# Nanobody substitutions against a Salinimicrobium DUF2141 protein

The target is a DUF2141 domain-containing protein from Salinimicrobium, possibly a single domain of it: MKNLIYLAFLFLSLGSQAQSADLSVEVSNVSGTKGIVIFSLFNKKNFMGPSPLSSLRAKIKDGLASASFKDLKPGEYGVIALHDKNENGKMDYSVQGMPLEDYGVSNNTLTFGPPQWEDAAFIIESKDKELKIRF

The starting nanobody, numbered sequentially rather than by an antibody scheme: EVQLVESGGGLVQAGGSLRLSCAASGRTFSTFLMGWFRQAPGKERTFVARISSKGGRTYYADSVKGRFTISRDNAKNTVYLQMNSLKPEDTAIYYCAAMGRDSSGNKIDYWGQGTQVTVSS

Folding the sequences together gives this model.
Amino acid sequence: MKNLIYLAFLFLSLGSQAQSADLSVEVSNVSGTKGIVIFSLFNKKNFMGPSPLSSLRAKIKDGLASASFKDLKPGEYGVIALHDKNENGKMDYSVQGMPLEDYGVSNNTLTFGPPQWEDAAFIIESKDKELKIRF
Amino acid sequence: EVQLVESGGGLVQAGGSLRLSCAASGRTFSTFLMGWFRQAPGKERTFVARISSKGGRTYYADSVKGRFTISRDNAKNTVYLQMNSLKPEDTAIYYCAAMGRDSSGNKIDYWGQGTQVTVSS
Repeated sequence: MKNLIYLAFLFLSLGSQAQSADLSVEVSNVSGTKGIVIFSLFNKKNFMGPSPLSSLRAKIKDGLASASFKDLKPGEYGVIALHDKNENGKMDYSVQGMPLEDYGVSNNTLTFGPPQWEDAAFIIESKDKELKIRF
Repeated sequence: EVQLVESGGGLVQAGGSLRLSCAASGRTFSTFLMGWFRQAPGKERTFVARISSKGGRTYYADSVKGRFTISRDNAKNTVYLQMNSLKPEDTAIYYCAAMGRDSSGNKIDYWGQGTQVTVSS
């Protein structure tokens, strides 16, 4: 009789990978060809503040602008996409107090007035993520 | 197409209360973000309050927080603005607004004609 030896594989993940994921972002409804799209990445603490975690500039081609945030650690994030038509790096407002430039948030939540964190928040884990943001 | 009609405006003494109503007709009301804006004489139109399509999330301008309450009744296709502790600086034309997305995902919005609120001291 041959004895079957069960190999108990004890996996020690001593070299466990730092979990990270890439975040692809795009806007496909950019109107016109002037300016650029700015994608700004935030956490809750700095949401809509002066210092996002990262910002990426994207050229507009055929109504589309896209970028990729690389090597994000697991956590909660929010993205604001802004069509910066005059390339001043900030949102311009009308005399009515409405944004003059198109913007969108992750999750595509509709807003009147300033976006809030809960409008934009999403989770990054170990898997790459794609956001299709609409202006 | 959606049409929005405000009502409930009028003259009120400082410290008083008013309740504005906005009746919506047309498309499914329950899919729209609803909001109130106001325009004081000689000033730009400004955001006052908004309420999510299901009514669970609200947001207010700092100048009205704690005094105004937005609510909605999706069965009646109506959004409300309860205005308490009114001040002369609340005097404005108040506009109801609705926002949604079309089948292509583009933002669309609708605006009412406005209702006058005058707060006297």

All structures and effects described here were computed, and none was confirmed by experiment.

Step 1. Changing CDR2 tyrosine 59 to glutamate was predicted to weaken binding. The tyrosine had packed against and hydrogen-bonded to target Gln116. Glutamate did neither and placed a negative charge near target Glu118, probably adding repulsion to the lost packing. The starting design remained the current lead.

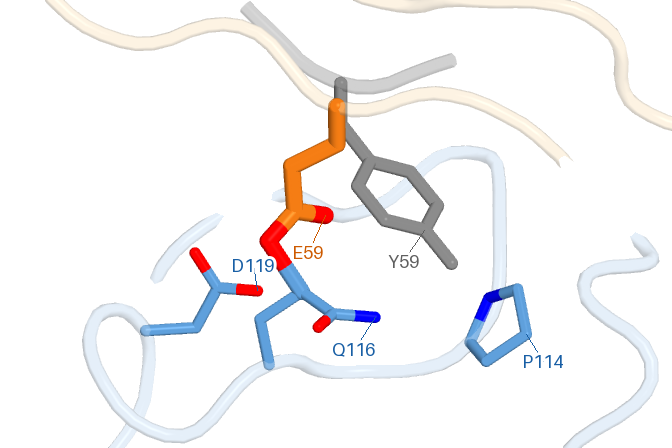
Tyrosine 59 to glutamate near target Pro114, Gln116 and Asp119, with the old side chain gray, the new one orange and target residues blue. Dashes in these pictures mark polar contacts in a single prediction; the text follows the consensus of the predictions, so the two can differ.

Step 2. With CDR1 leucine 33 changed to lysine and CDR3 arginine 101 to glycine, predicted binding was much weaker. The leucine had rested on target Leu110, Thr111 and Phe112, and the arginine on Leu110. No reliable complex emerged. A charge on this largely nonpolar patch may have been costly, but the substitutions could not be judged separately.

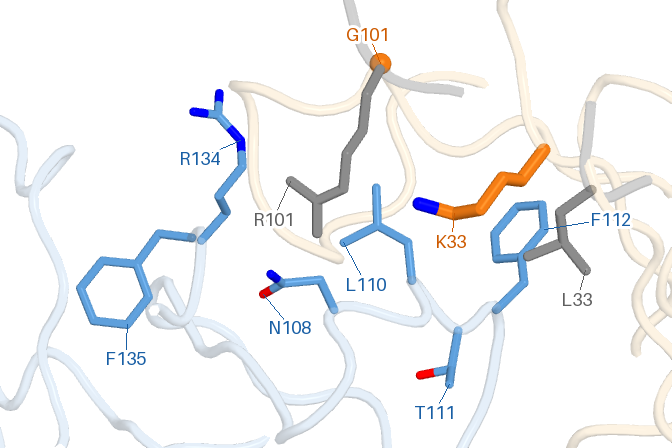
Leucine 33 to lysine and arginine 101 to glycine, with target Leu110, Thr111, Phe112 and Arg134.

Step 3. Arginine 50 to lysine with arginine 57 to valine, both in CDR2, was computed to be unfavorable. Each arginine had formed a salt bridge with target Asp119, which valine cannot do. The binding arrangement was too uncertain to reveal what replaced those interactions.

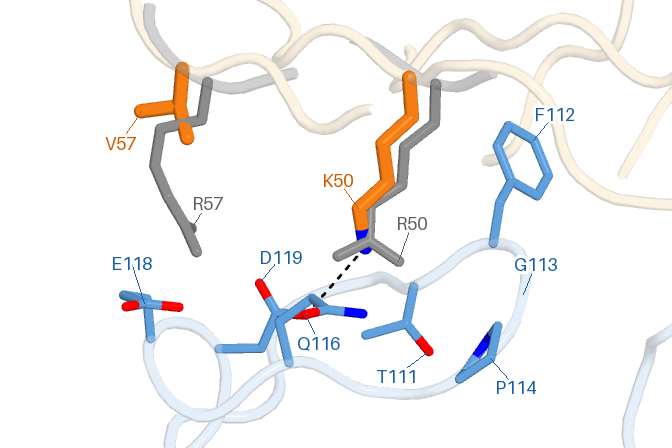
Arginine 50 to lysine and arginine 57 to valine, with target Phe112, Glu118 and Asp119.

Step 4. For arginine 101 to tyrosine, the predicted effect was negative. Tyrosine removed a positive charge near target Arg134, packed on that residue and Leu110, and hydrogen-bonded to the target's Asn108 backbone. Binder Ser104, however, lost its backbone hydrogen bond to Arg134. Relieving an apparent repulsion was evidently not enough.

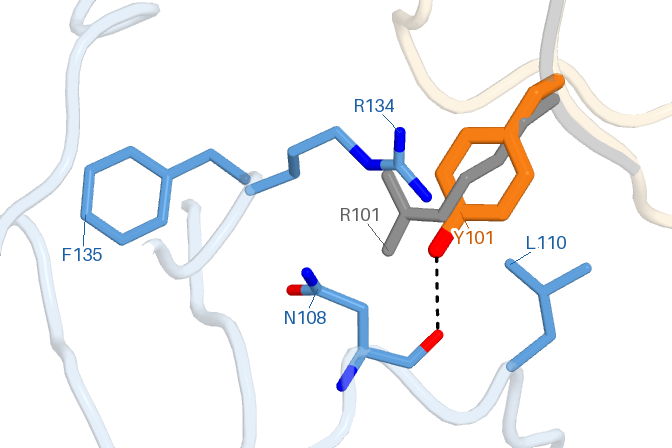
Arginine 101 to tyrosine, with target Asn108, Leu110 and Arg134.

Step 5. On its own, arginine 50 to lysine was predicted to weaken binding. Lysine kept the hydrogen bonds to the backbone of target Phe112 and Pro114, but lost the Asp119 salt bridge and the packing on Thr111. Binder Phe47 also slipped off Phe112. Conserving the charge did not conserve the local fit.

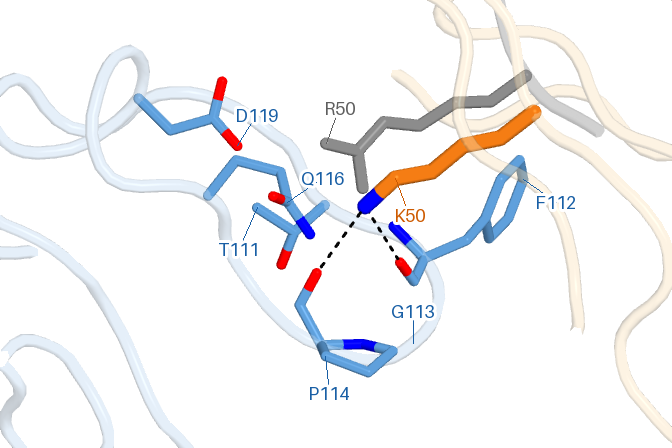
Arginine 50 to lysine, with target Thr111, Phe112, Pro114 and Asp119.

Step 6. Changing CDR3 aspartate 109 to valine made predicted binding stronger. The aspartate had made no consistent contact with the target, whereas valine packed against target Phe112, probably extending the hydrophobic enclosure of that ring. This variant became the current lead.

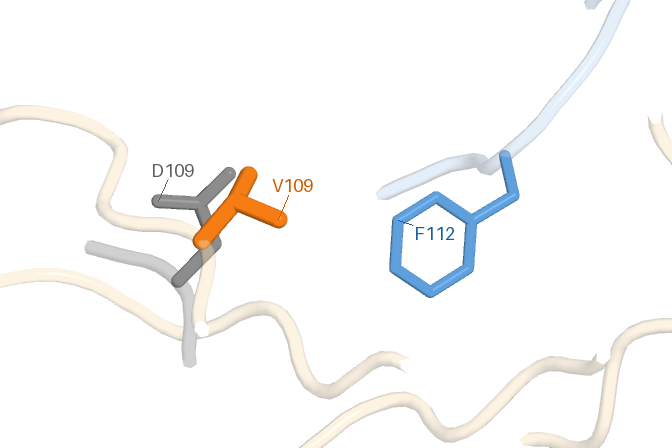
Aspartate 109 to valine, with target Phe112.

Step 7. Arginine 57 to tyrosine together with CDR3 lysine 107 to alanine had a large negative predicted effect. The arginine had paired with target Asp119. The lysine had hydrogen-bonded to the backbone of target Tyr103 while lying against Leu110 and Phe135. Tyrosine lacks the charge and alanine the reach, but no dependable complex was obtained to show which mattered.

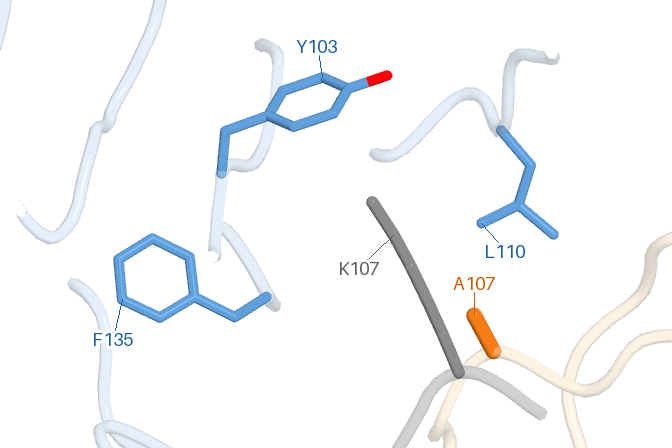
Lysine 107 to alanine, with target Tyr103, Leu110 and Phe135.

Step 8. Leucine 33 to isoleucine with arginine 50 to isoleucine was computed to be strongly unfavorable. Both positions lost target Thr111. Ile50 still touched target Phe112, but its side chain could form neither hydrogen bonds nor a salt bridge. Binder Phe47 and Val109 also lost contact with Phe112, suggesting that the pair disturbed packing around the ring.

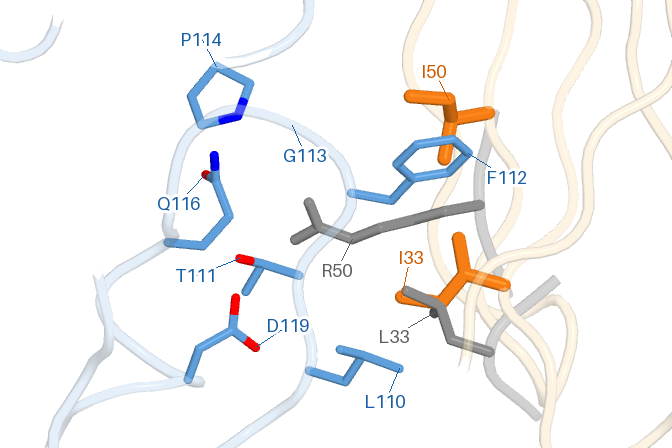
Leucine 33 and arginine 50 each to isoleucine, with target Leu110, Thr111, Phe112 and Asp119.

Step 9. Methionine 99 to leucine and glycine 100 to tyrosine, both in CDR3, were together predicted to strengthen binding. Leu99 kept methionine's contacts with target Leu110 and Phe112 and added target Leu100. The tyrosine, like the glycine, only grazed Leu110. Binder Arg101 gained hydrogen bonds to the backbone of target Asn108 and Arg134, and binder Lys107 to that of Leu100, although contacts with target Met98 and Asn29 were lost. The loop may have been better seated, through either substitution or both. The pair entered the current lead.

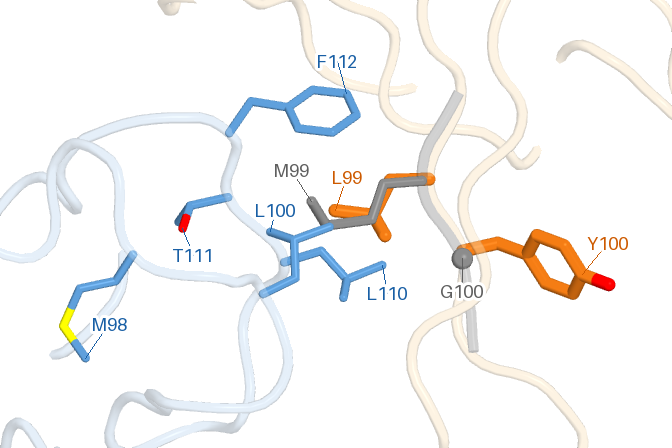
Methionine 99 to leucine and glycine 100 to tyrosine, with target Leu100, Leu110 and Phe112.

Step 10. After CDR2 threonine 58 to glutamine and CDR3 asparagine 106 to glutamine, predicted binding was weaker. Position 58 gave up only a faint contact with target Gln116. The longer Gln106 lost asparagine's hydrogen bond to target Arg134, and binder Arg101 lost its bond to target Asn108. This polar network may depend on side-chain length.

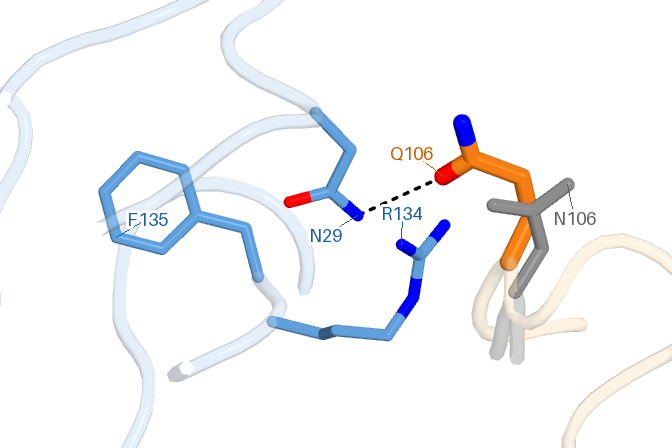
Asparagine 106 to glutamine, with target Asn29, Arg134 and Phe135.

Step 11. The predicted effect of arginine 101 to valine was strongly negative. Valine still packed on target Leu110 but could not hydrogen-bond to the backbone of Asn108 or Arg134. Binder Asn106 and Lys107 lost hydrogen bonds too, suggesting that the arginine helped organize CDR3 despite the like charge nearby.

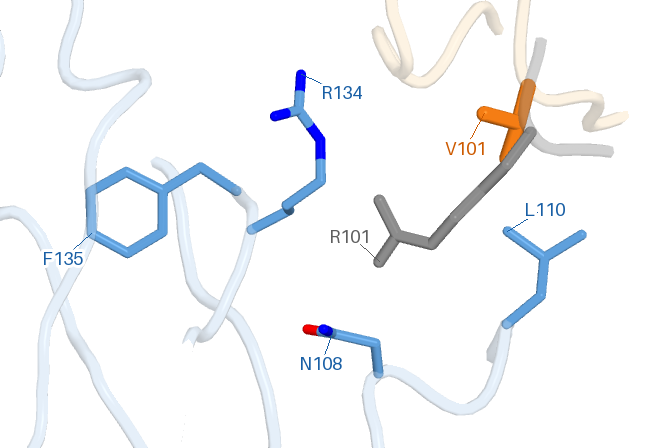
Arginine 101 to valine, with target Asn108, Leu110 and Arg134.

Step 12. Arginine 101 to serine with CDR3 serine 104 to aspartate gave much weaker predicted binding. Ser101 scarcely reached target Leu110 and lost arginine's hydrogen bonds. Asp104 formed no salt bridge with target Arg134 and lost the backbone hydrogen bond that serine had made to it. Charges that looked complementary produced no pairing.

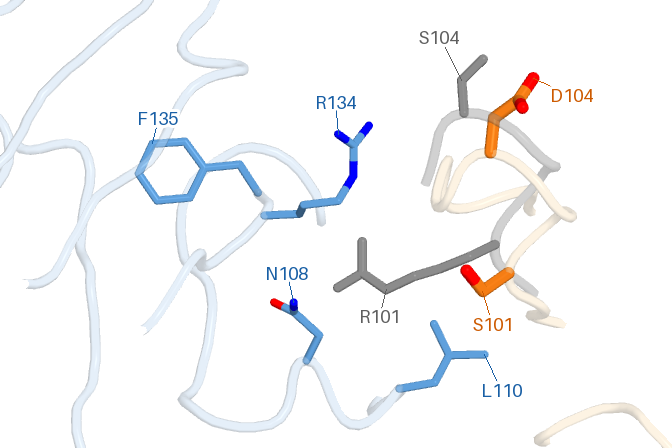
Arginine 101 to serine and serine 104 to aspartate, with target Asn108, Leu110 and Arg134.

Step 13. CDR1 glycine 35 to lysine with tyrosine 59 to arginine was predicted to weaken binding greatly. The glycine had just brushed target Phe112, and the tyrosine had packed on target Pro114 and Gln116. The complex could not be modelled with confidence, so crowding by lysine and loss of the aromatic ring remained only possible explanations.

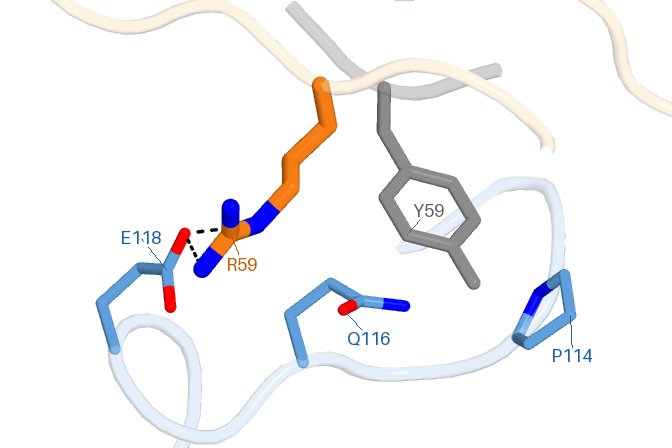
Tyrosine 59 to arginine, with target Pro114, Gln116 and Glu118.

Step 14. Leucine 33 to isoleucine with leucine 99 to glutamate was computed to be highly unfavorable. Ile33 again missed target Thr111. Glu99 hydrogen-bonded to the backbone of target Phe112, but it and binder Lys107 and Val109 all lost their packing on target Leu100. Burying a carboxylate among nonpolar side chains may have cost more than the bond returned.

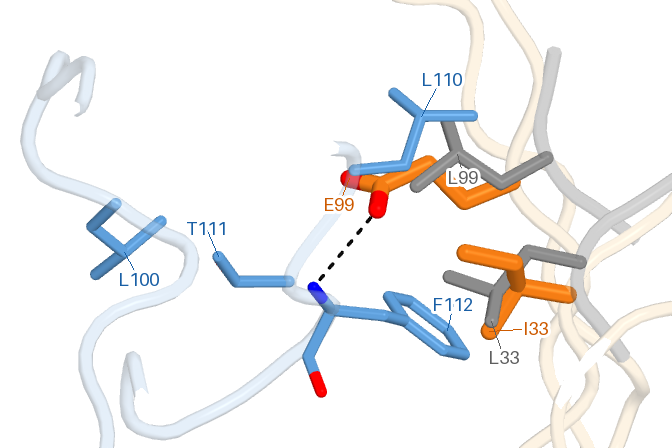
Leucine 33 to isoleucine and leucine 99 to glutamate, with target Leu100, Leu110, Thr111 and Phe112.

Step 15. For arginine 50 to aspartate with CDR3 isoleucine 108 to valine, the predicted effect was positive. Asp50 gave up arginine's contacts with target Thr111, Pro114, Gln116 and Asp119, but packed on Phe112 and hydrogen-bonded to the backbone of Phe112 and Gly113. Binder Thr46 and Phe47 engaged target Val95, and binder Arg57 packed against Asp119. A short hydrogen-bond acceptor may suit this loop better than a long cation. Position 108 made no lasting target contact with either side chain, though an indirect contribution was not excluded. Both substitutions were kept.

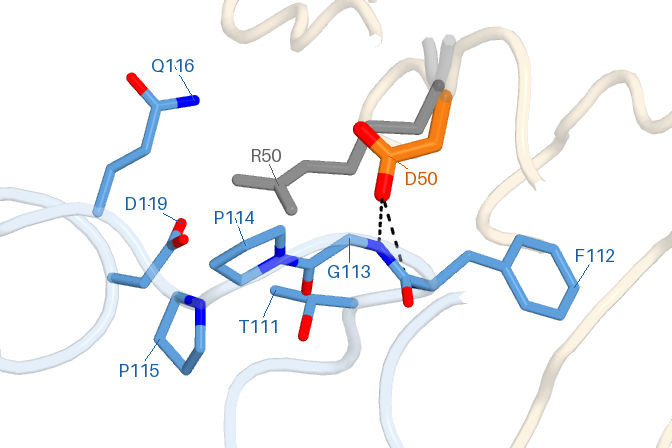
Arginine 50 to aspartate, with target Phe112, Gly113, Pro114 and Asp119.

The best design carried Asp50, Leu99, Tyr100, Val108 and Val109. Its interface was modelled with confidence, and its predicted binding was much stronger than at the start.

Final sequence: EVQLVESGGGLVQAGGSLRLSCAASGRTFSTFLMGWFRQAPGKERTFVADISSKGGRTYYADSVKGRFTISRDNAKNTVYLQMNSLKPEDTAIYYCAALYRDSSGNKVVYWGQGTQVTVSS

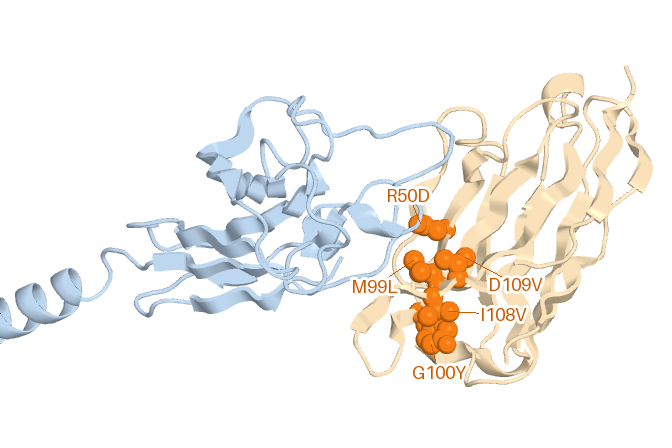
The final complex, with the target pale blue, the binder pale orange and side chains that differ from the start as orange spheres.

The predictions favor a hydrophobic enclosure for target Phe112, Leu110 and Leu100, built from binder Leu33, Phe37, Phe47, Ala97, Leu99 and Val109. Around it, they favor polar side chains that reach the target's backbone: a short aspartate at binder position 50, arginine at 101 and lysine at 107. At the edges, the preferred design used binder Asn106 against target Asn29 and Arg134, cationic Arg57 against target Asp119, and aromatic Tyr59 against target Pro114 and Gln116.

The predictions argue against glutamate at binder position 59, lysine at 50, and replacing Arg101 merely to remove a like charge. Charges at 33, 35 or 99, isoleucine at 33 or 50, and shortening Lys107 also appear best avoided, although these were tried only in combination with other substitutions.